# Reading an Antibody Interface on an Isochorismatase Family Protein

A glutamate, flanked in its helix by two other acidic residues, sits at the center of this binding site. The target is an isochorismatase family protein from Pseudonocardia, possibly a single domain of it, and the binder is an antibody Fv.

Target: MSPAPVQALLVVDVQAATAADEELTAVRRLLGAARRTGALVVHLRHDGPAGAPDEVGTPGWRLHLPVGGGEPVLGRAGDDGFAGTDLGALLDARGVRRTAVCGISPAATIRAALDRGLDVVVADDAHAVPGAEVADATEVVFTRTGV

Starting design: VH: EVQLQQSGAELVKPGASVKLSCTASGFTVRFYYIHWVKQRPEQGLEWIGRILPEEDDTKYDPKFQGKATITADTSSNTAYLQLSSLTSEDTAVYYCARFSLRIYWGQGTTLTVSS VL: DIVLTQSQKFMSTSVGDRVSVTCKASQNVYLHLAWYQQKPGQSPKALIYSASIRASGVPDRFTGSGSGTDFTLTISNVQSEDLAEYFCQQYDSTPYTFGGGTKLEIK

A model of the two together, with the target as the first chain:
Amino acid sequence: MSPAPVQALLVVDVQAATAADEELTAVRRLLGAARRTGALVVHLRHDGPAGAPDEVGTPGWRLHLPVGGGEPVLGRAGDDGFAGTDLGALLDARGVRRTAVCGISPAATIRAALDRGLDVVVADDAHAVPGAEVADATEVVFTRTGV
Amino acid sequence: EVQLQQSGAELVKPGASVKLSCTASGFTVRFYYIHWVKQRPEQGLEWIGRILPEEDDTKYDPKFQGKATITADTSSNTAYLQLSSLTSEDTAVYYCARFSLRIYWGQGTTLTVSS
Amino acid sequence: DIVLTQSQKFMSTSVGDRVSVTCKASQNVYLHLAWYQQKPGQSPKALIYSASIRASGVPDRFTGSGSGTDFTLTISNVQSEDLAEYFCQQYDSTPYTFGGGTKLEIK
């Protein structure tokens, strides 16, 4: 039985201060696959405080990869991409039950997604946590997110 | 489990060329940057370059332009480092590595260039 | 090229001590800094990436801190097996570069 297709991609904190080429090969592959199918892509941005390398409004804070049309960008101050953002409501409104999560240090967001009852796929064993499925980025299959 | 297995030690004469290999298991080399690093006791670690085989995207430290050629064979899941016009300065241990969020190093290949 | 300077080439300490290895970059590398441990005859082993994130299997006594140009690897409660050379490495921009290393001796 093939696993169900992934309905969304959460791209966590891929910003000038945090991302380097080495960390982005899986991210770029997942973005391409999600965009080709029309799956929801959500960009999460960490809003760093004064003095942090990702301080809001500085070069380090800016998203490192291009944002496509219709792809929300959600900023927050903490580690968890759901806390204090519209992410939960956005996924619920689109009927998302199964999501891929990628990017830089996504562990808190993965755990929060699992705690909300989502199926979570990660494309890097560095992001494995109990309850998340690990897959090679080339094996993740996306589907168009709810009408 | 991820491993990078490098070819065995080489003893070569000045002026020759050598091709060192690095075979991956536990992942496909096609989709990851594979790096090469030179180490000598007095000079420390020196990054030679990298390849992303899917895009045939190769970059070198300018110091190794013309000295080093990095290639990959995706069918054998192997990356290569070719060194040309060898001199005593090329005597070193050479490592291949994957520098993604999970960092893996090969065991190293000792190259000795001796008359 | 981004130059990484480890000002202390050698350090001597005792089991149970706390030591700090420093690395200064010639320009802003944000958080794109890794720390490696290398024991004689072995490949480098990753300790820290993204300036402060421990690699898998690395004990909690190893901590990384800093951003931008000034970085520190701190080893608390030093153990005899920590006898090694420690390198920083930047991966912000090519060519990637390494620090000159700090050799830690355990008394």

Numbering runs sequentially along each chain, not by an antibody scheme. All structures and binding effects here are computed, not measured.

That glutamate is target Glu22, initially surrounded by heavy-chain Tyr33, His35, Arg50 and Phe99 and light-chain Tyr96. Each design is compared with the parent, the best design so far, and its substitutions are kept only if it improves on that parent.

## 1. Heavy-chain L101R, light-chain Y96L

With heavy-chain L101R and light-chain Y96L, computed binding goes down. In the parent, CDR-H3 Leu101 rests against target Glu23, Asp124 and His127, while CDR-L3 Tyr96 hydrogen-bonds to target Glu22. Leucine cannot make that bond, a plausible cost, but the variant has no reliable pose to inspect.

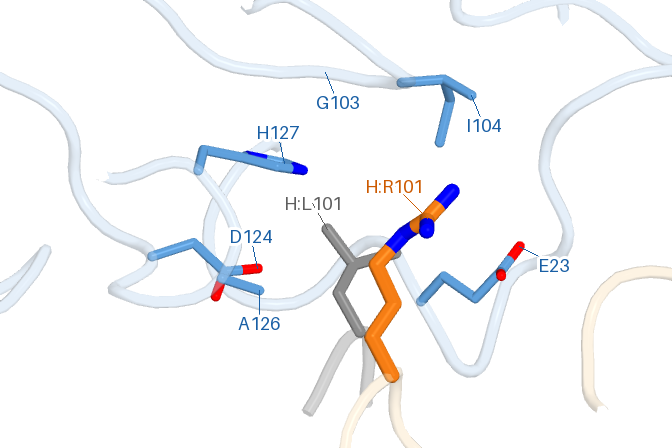
Heavy-chain L101R near target Glu23, Asp124 and His127, with the old side chain gray, the new one orange and target residues blue. In every panel, a dashed line is a polar contact in that particular model; only those that persist from model to model count as bonds in the text.

## 2. Heavy-chain Y32I and R102I

Heavy-chain Y32I and R102I give a poorer predicted binder. Tyr32 in CDR-H1 has no stable contact, but Arg102 in CDR-H3 forms a salt bridge and a backbone hydrogen bond with target Asp125. Isoleucine's side chain offers neither, which may matter, though the new complex is too uncertain to tell.

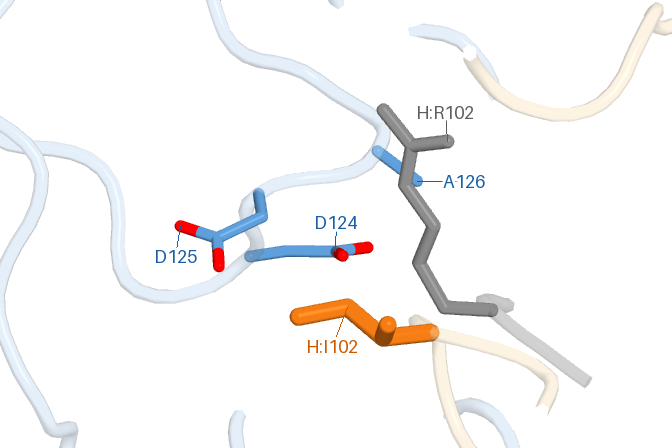
Heavy-chain R102I beside target Asp124, Asp125 and Ala126.

## 3. Light-chain Y30N and Y91S

Computed binding falls sharply with light-chain Y30N and Y91S. The parent lays CDR-L1 Tyr30 on target Ala17 and Gly60, and CDR-L3 Tyr91 on target Ala20. Rings cover such small residues well, and shorter polar side chains probably cannot. No dependable pose emerges.

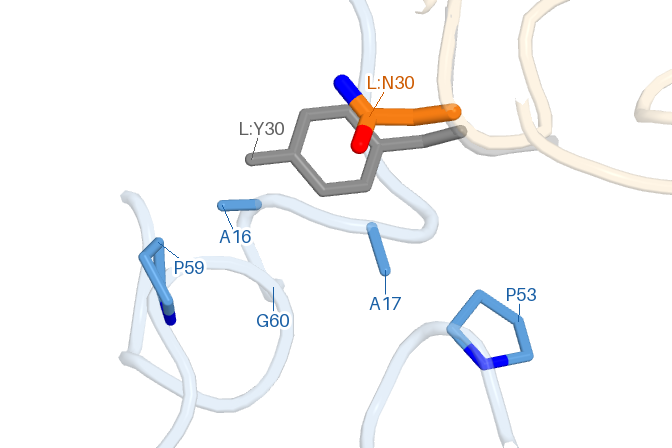
Light-chain Y30N, overlaid on the parent's pose, near target Ala17, Pro53 and Gly60.

## 4. Heavy-chain Y32H and I103R

Heavy-chain Y32H and I103R make a better predicted binder. Neither old residue touches the target consistently, nor does His32, but Arg103 in CDR-H3 forms a salt bridge with target Glu23. Heavy-chain Arg98 also pairs with target Asp125, while heavy-chain Arg102 loses its backbone hydrogen bond there. Added positive charge facing acids is a likely explanation, although neither substitution is tested alone. Both pass into the new parent.

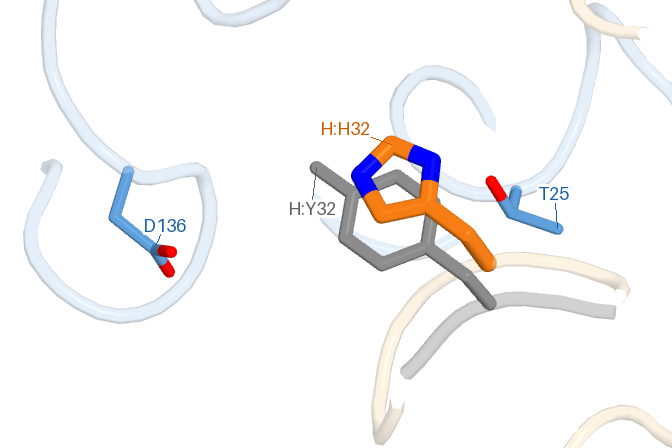
Heavy-chain Y32H with target Thr25 and Asp136.

## 5. Heavy-chain S100A, light-chain H32N

Pairing heavy-chain S100A with light-chain H32N lowers computed binding. Heavy-chain position 100 only grazes the target either way. CDR-L1 His32, however, packs along the target loop from Ala17 to Ala20 and hydrogen-bonds to its backbone. The smaller asparagine merely brushes this loop, suggesting that polarity is little use without close contact.

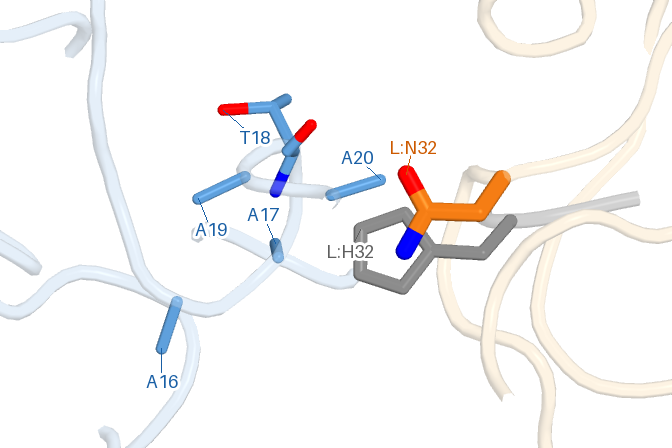
Light-chain H32N along target Ala16 to Ala20.

## 6. Heavy-chain F31D, light-chain H32L

Computed binding goes up with heavy-chain F31D and light-chain H32L. CDR-H1 Phe31 lies against target Arg29 and Thr138; aspartate keeps the Arg29 contact and adds a salt bridge. Light-chain Leu32 gives up histidine's hydrogen bonds but still packs on target Ala17, Thr18 and Ala19, a reasonable match for an alanine-rich loop.

Elsewhere, heavy-chain His35 packs on target Glu22, heavy-chain Tyr33 leaves target Thr25, and heavy-chain Arg98 loses its salt bridge. The credit cannot be divided, and both substitutions carry forward.

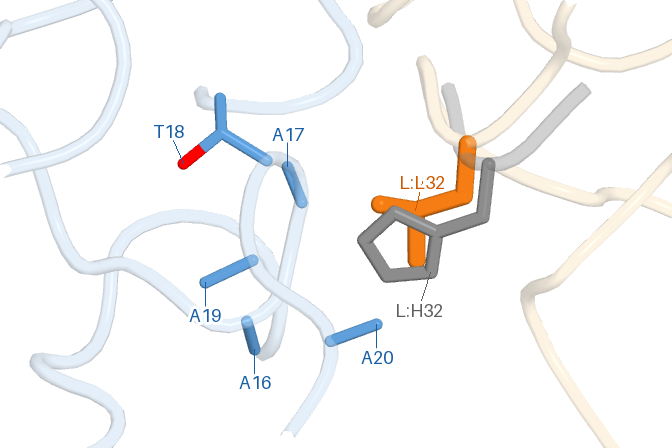
Light-chain H32L beside target Ala17, Thr18 and Ala19.

## 7. Heavy-chain L101M and R103M

Heavy-chain L101M with R103M is a much poorer predicted binder. Met101 keeps leucine's contact with target Glu23 and extends to Ile104 and His127, but Met103 loses the Glu23 salt bridge. Heavy-chain Asp31 also comes near the like-charged target Asp136. Extra packing apparently fails to offset poorer charge matching.

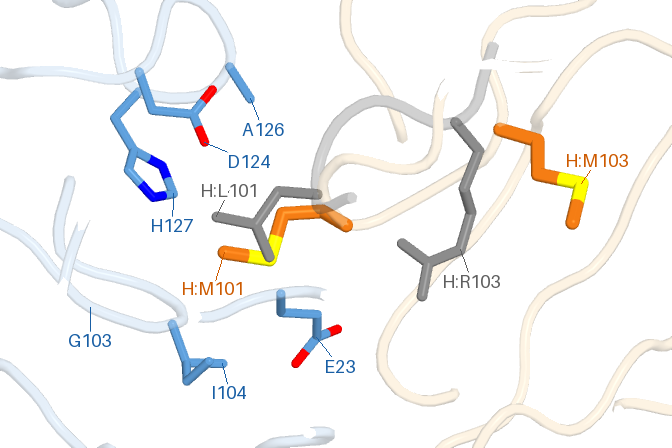
Heavy-chain L101M and R103M near target Glu23, Ile104 and His127.

## 8. Heavy-chain R102S, light-chain L32T

Under heavy-chain R102S and light-chain L32T, computed binding declines. Heavy-chain Ser102 trades arginine's packing on target Asp125 and Ala126 for hydrogen bonds to Asp124, Asp125 and the Ala126 backbone. Light-chain Thr32 loses leucine's contact with target Ala17. The new bonds may not repay the lost charge and packing, since polar groups must shed water to form them.

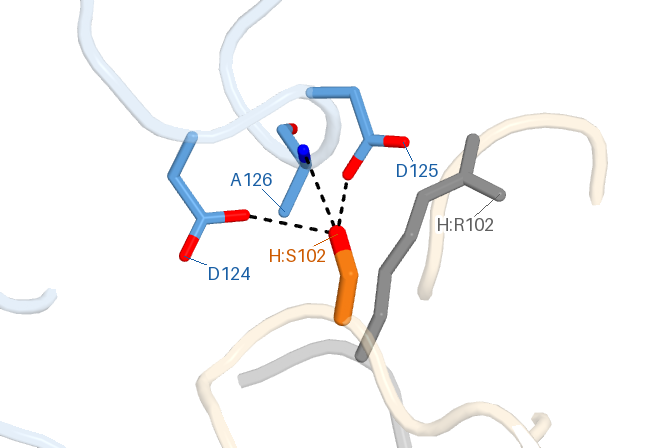
Heavy-chain R102S facing target Asp124, Asp125 and Ala126.

## 9. Heavy-chain R30D, light-chain D92N

Heavy-chain R30D and light-chain D92N raise computed binding. CDR-H1 Arg30 sits close to target Arg29, positive against positive; Asp30 ends that encounter without making a lasting contact of its own. Neighboring heavy-chain Asp31 now packs on target Thr25. CDR-L3 position 92 stays clear of the target, though it sheds a negative charge. Relief of repulsion is a plausible reading, and this design becomes the parent.

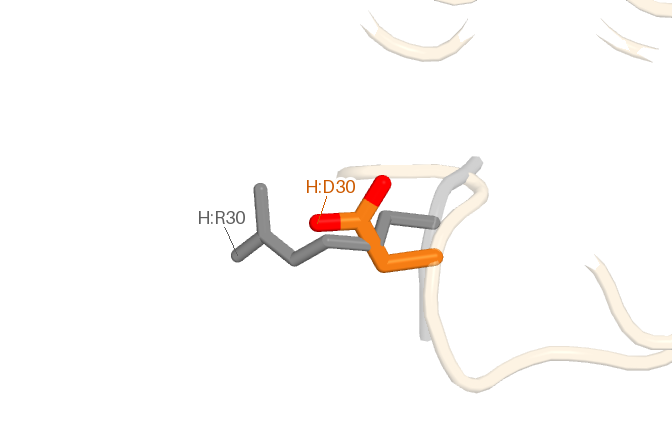
Heavy-chain R30D, with no target residue near enough to be drawn.

## 10. Light-chain L32Y and S56K

Light-chain L32Y plus S56K sends computed binding far down. Leu32 fits against target Ala17 to Ala19, while CDR-L2 Ser56 has no regular partner. Tyrosine may be too bulky for this loop, but without a trustworthy pose that remains conjecture.

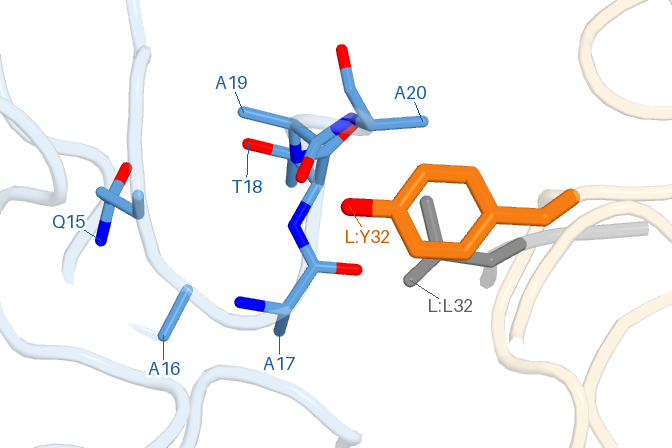
Light-chain L32Y near target Gln15 to Ala20.

## 11. Heavy-chain Y33K and L101K

A far poorer predicted binder results from heavy-chain Y33K and L101K. CDR-H1 Lys33 replaces ring packing on target Asp21 and Glu22 with a salt bridge to Glu22. Heavy-chain Lys101 leaves target Glu23 and hydrogen-bonds to His127 and the Gly103 backbone. The pose shifts, heavy-chain Arg50 loses its own Glu22 bridge, and heavy-chain Asp31 leaves target Thr25. The new charges seem to displace existing interactions.

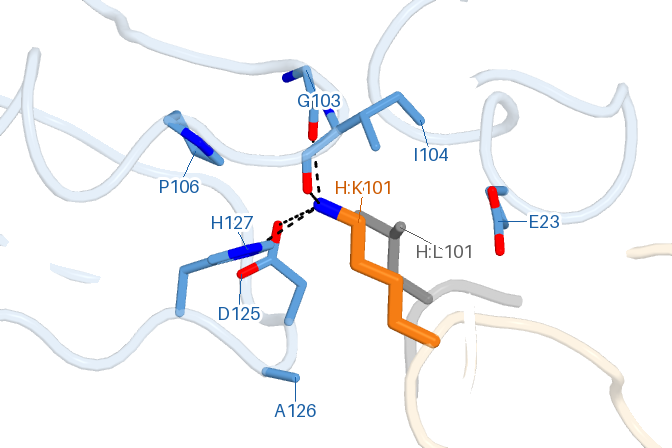
Heavy-chain L101K near target Glu23, Gly103 and His127.

## 12. Heavy-chain Y33D and R102S

Computed binding drops steeply with heavy-chain Y33D and R102S. The parent's Tyr33 covers target Asp21 and Glu22, and its Arg102 lies on target Asp125. Placing an acid beside two acids while removing a positive charge should be unfavorable, although no credible pose is available to confirm this.

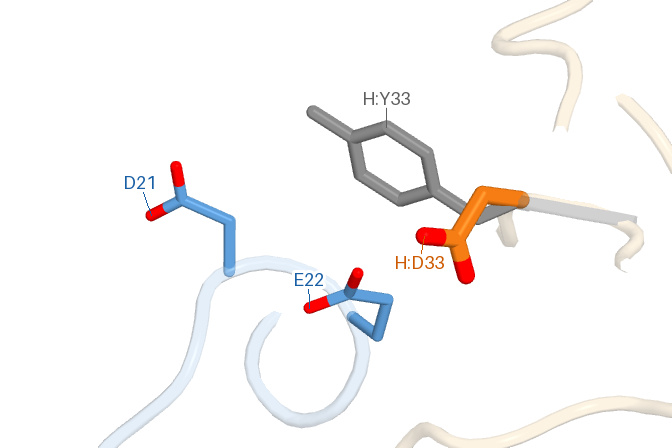
Heavy-chain Y33D, superimposed on the parent's pose, beside target Asp21 and Glu22.

## 13. Heavy-chain R102F and R103H

Heavy-chain R102F and R103H yield a much poorer predicted binder. The original arginines meet target Asp125 and Glu23, respectively. Phenylalanine is uncharged and histidine mostly so, probably weakening CDR-H3's attraction to these acids. The variant's placement is unresolved.

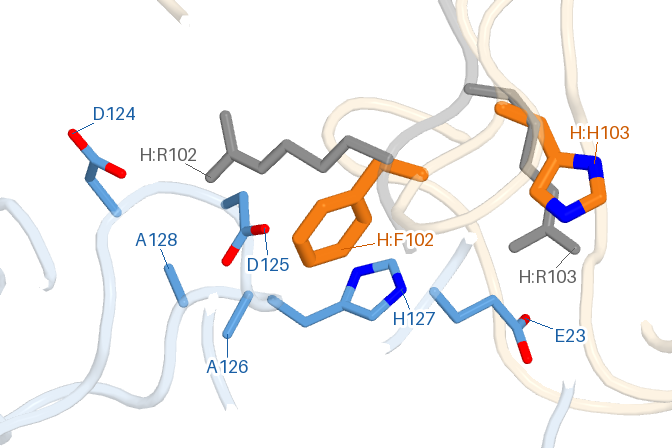
Heavy-chain R102F and R103H, laid onto the parent's pose, near target Glu23 and Asp125.

## 14. Heavy-chain L101V and R102Q

With heavy-chain L101V and R102Q, computed binding goes down. Val101 retains the contact with target Glu23 and adds Ala126. Gln102 touches target Ala126 instead of Asp125, and light-chain Tyr91 comes away from target Glu23. Glutamine is long and polar, so the result hints that arginine's charge matters even without a salt bridge.

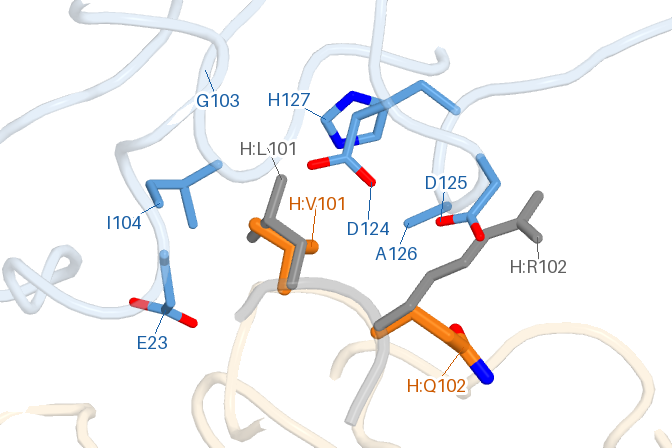
Heavy-chain L101V and R102Q near target Glu23, Asp125 and Ala126.

## 15. Heavy-chain F99R and R103S

Heavy-chain F99R with R103S greatly reduces computed binding. CDR-H3 Phe99 only skims target Glu22 and Glu23, and Arg99 takes over the Glu23 salt bridge that Ser103 cannot make. A bridge to the same acid is therefore not enough. Its geometry may matter, or phenylalanine may support the binder's loop.

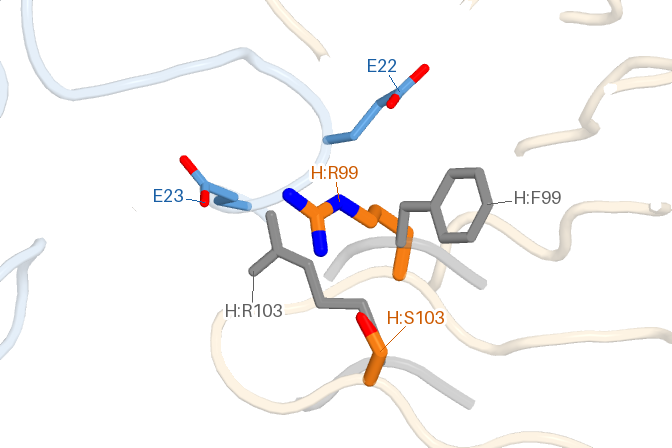
Heavy-chain F99R and R103S with target Glu22 and Glu23.

## 16. Light-chain L32F and A55F

Light-chain L32F and A55F make a far poorer predicted binder. Phe32 keeps leucine's contacts and adds target Ala20, while CDR-L2 position 55 remains off the interface. Meanwhile, light-chain Tyr30 leaves target Ala17, heavy-chain Tyr33 leaves target Asp21, and heavy-chain Asp31 moves from target Thr25 to Arg29. Heavy-chain His35 and Arg50 gain contacts with target Glu22. Added bulk may unsettle the fit, but these mixed changes do not explain so large a drop.

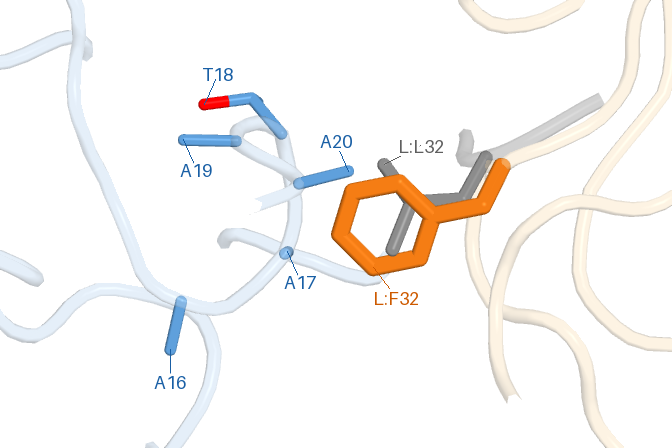
Light-chain L32F along target Ala16 to Ala20.

## 17. Light-chain S50W and A55Q

Computed binding goes down heavily with light-chain S50W and A55Q. CDR-L2 Ser50 scarcely reaches the target, whereas tryptophan packs on target Thr18, Ile104 and Ser105 and hydrogen-bonds to the Thr18 backbone. Light-chain position 55 still has no stable contact. However, heavy-chain Asp31 and His32 leave target Thr25, light-chain Tyr30 leaves target Pro53, and heavy-chain Asp31 approaches the like-charged target Asp136. A good local contact may come at the expense of the wider fit.

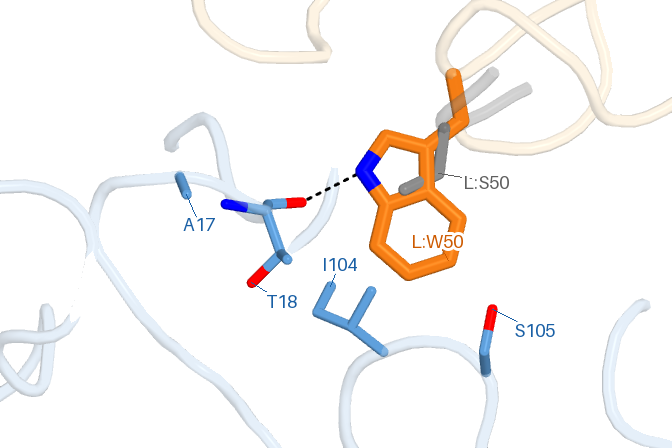
Light-chain S50W with target Thr18, Ile104 and Ser105.

## What the predictions favor

Design 9 is the best overall, a much better predicted binder than the start, with a confidently modelled interface. It carries heavy-chain R30D, F31D, Y32H and I103R, and light-chain H32L and D92N.

Final design: VH: EVQLQQSGAELVKPGASVKLSCTASGFTVDDHYIHWVKQRPEQGLEWIGRILPEEDDTKYDPKFQGKATITADTSSNTAYLQLSSLTSEDTAVYYCARFSLRRYWGQGTTLTVSS VL: DIVLTQSQKFMSTSVGDRVSVTCKASQNVYLLLAWYQQKPGQSPKALIYSASIRASGVPDRFTGSGSGTDFTLTISNVQSEDLAEYFCQQYNSTPYTFGGGTKLEIK

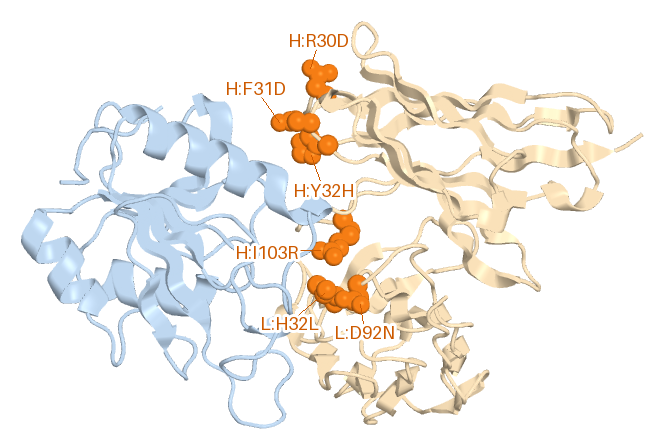
The final complex, with the target pale blue, the binder pale orange and side chains that differ from the start as orange spheres.

Because substitutions come in pairs, preferences at single positions are inferences. Around the target's acids, the predictions favor well-placed arginines: heavy-chain Arg50 at Glu22, Arg103 at Glu23 and Arg102 beside Asp125. Heavy-chain Tyr33, His35 and Leu101 supply packing there, and light-chain Tyr96 hydrogen-bonds to Glu22. Near target Arg29 the preferred charge reverses, with aspartates at heavy-chain positions 30 and 31.

The target loop from Ala17 to Ala20 suits a medium-sized hydrophobic residue at light-chain position 32, with light-chain Tyr30 and Tyr91 alongside and the backbone of light-chain Leu31 bonded to target Ala17.

The predictions argue against removing the CDR-H3 arginines, replacing the contacting tyrosines, putting positive charge at heavy-chain positions 33 or 101, and adding large aromatic rings at light-chain positions 32 or 50. A new contact appears worthwhile only when the rest of the interface stays seated.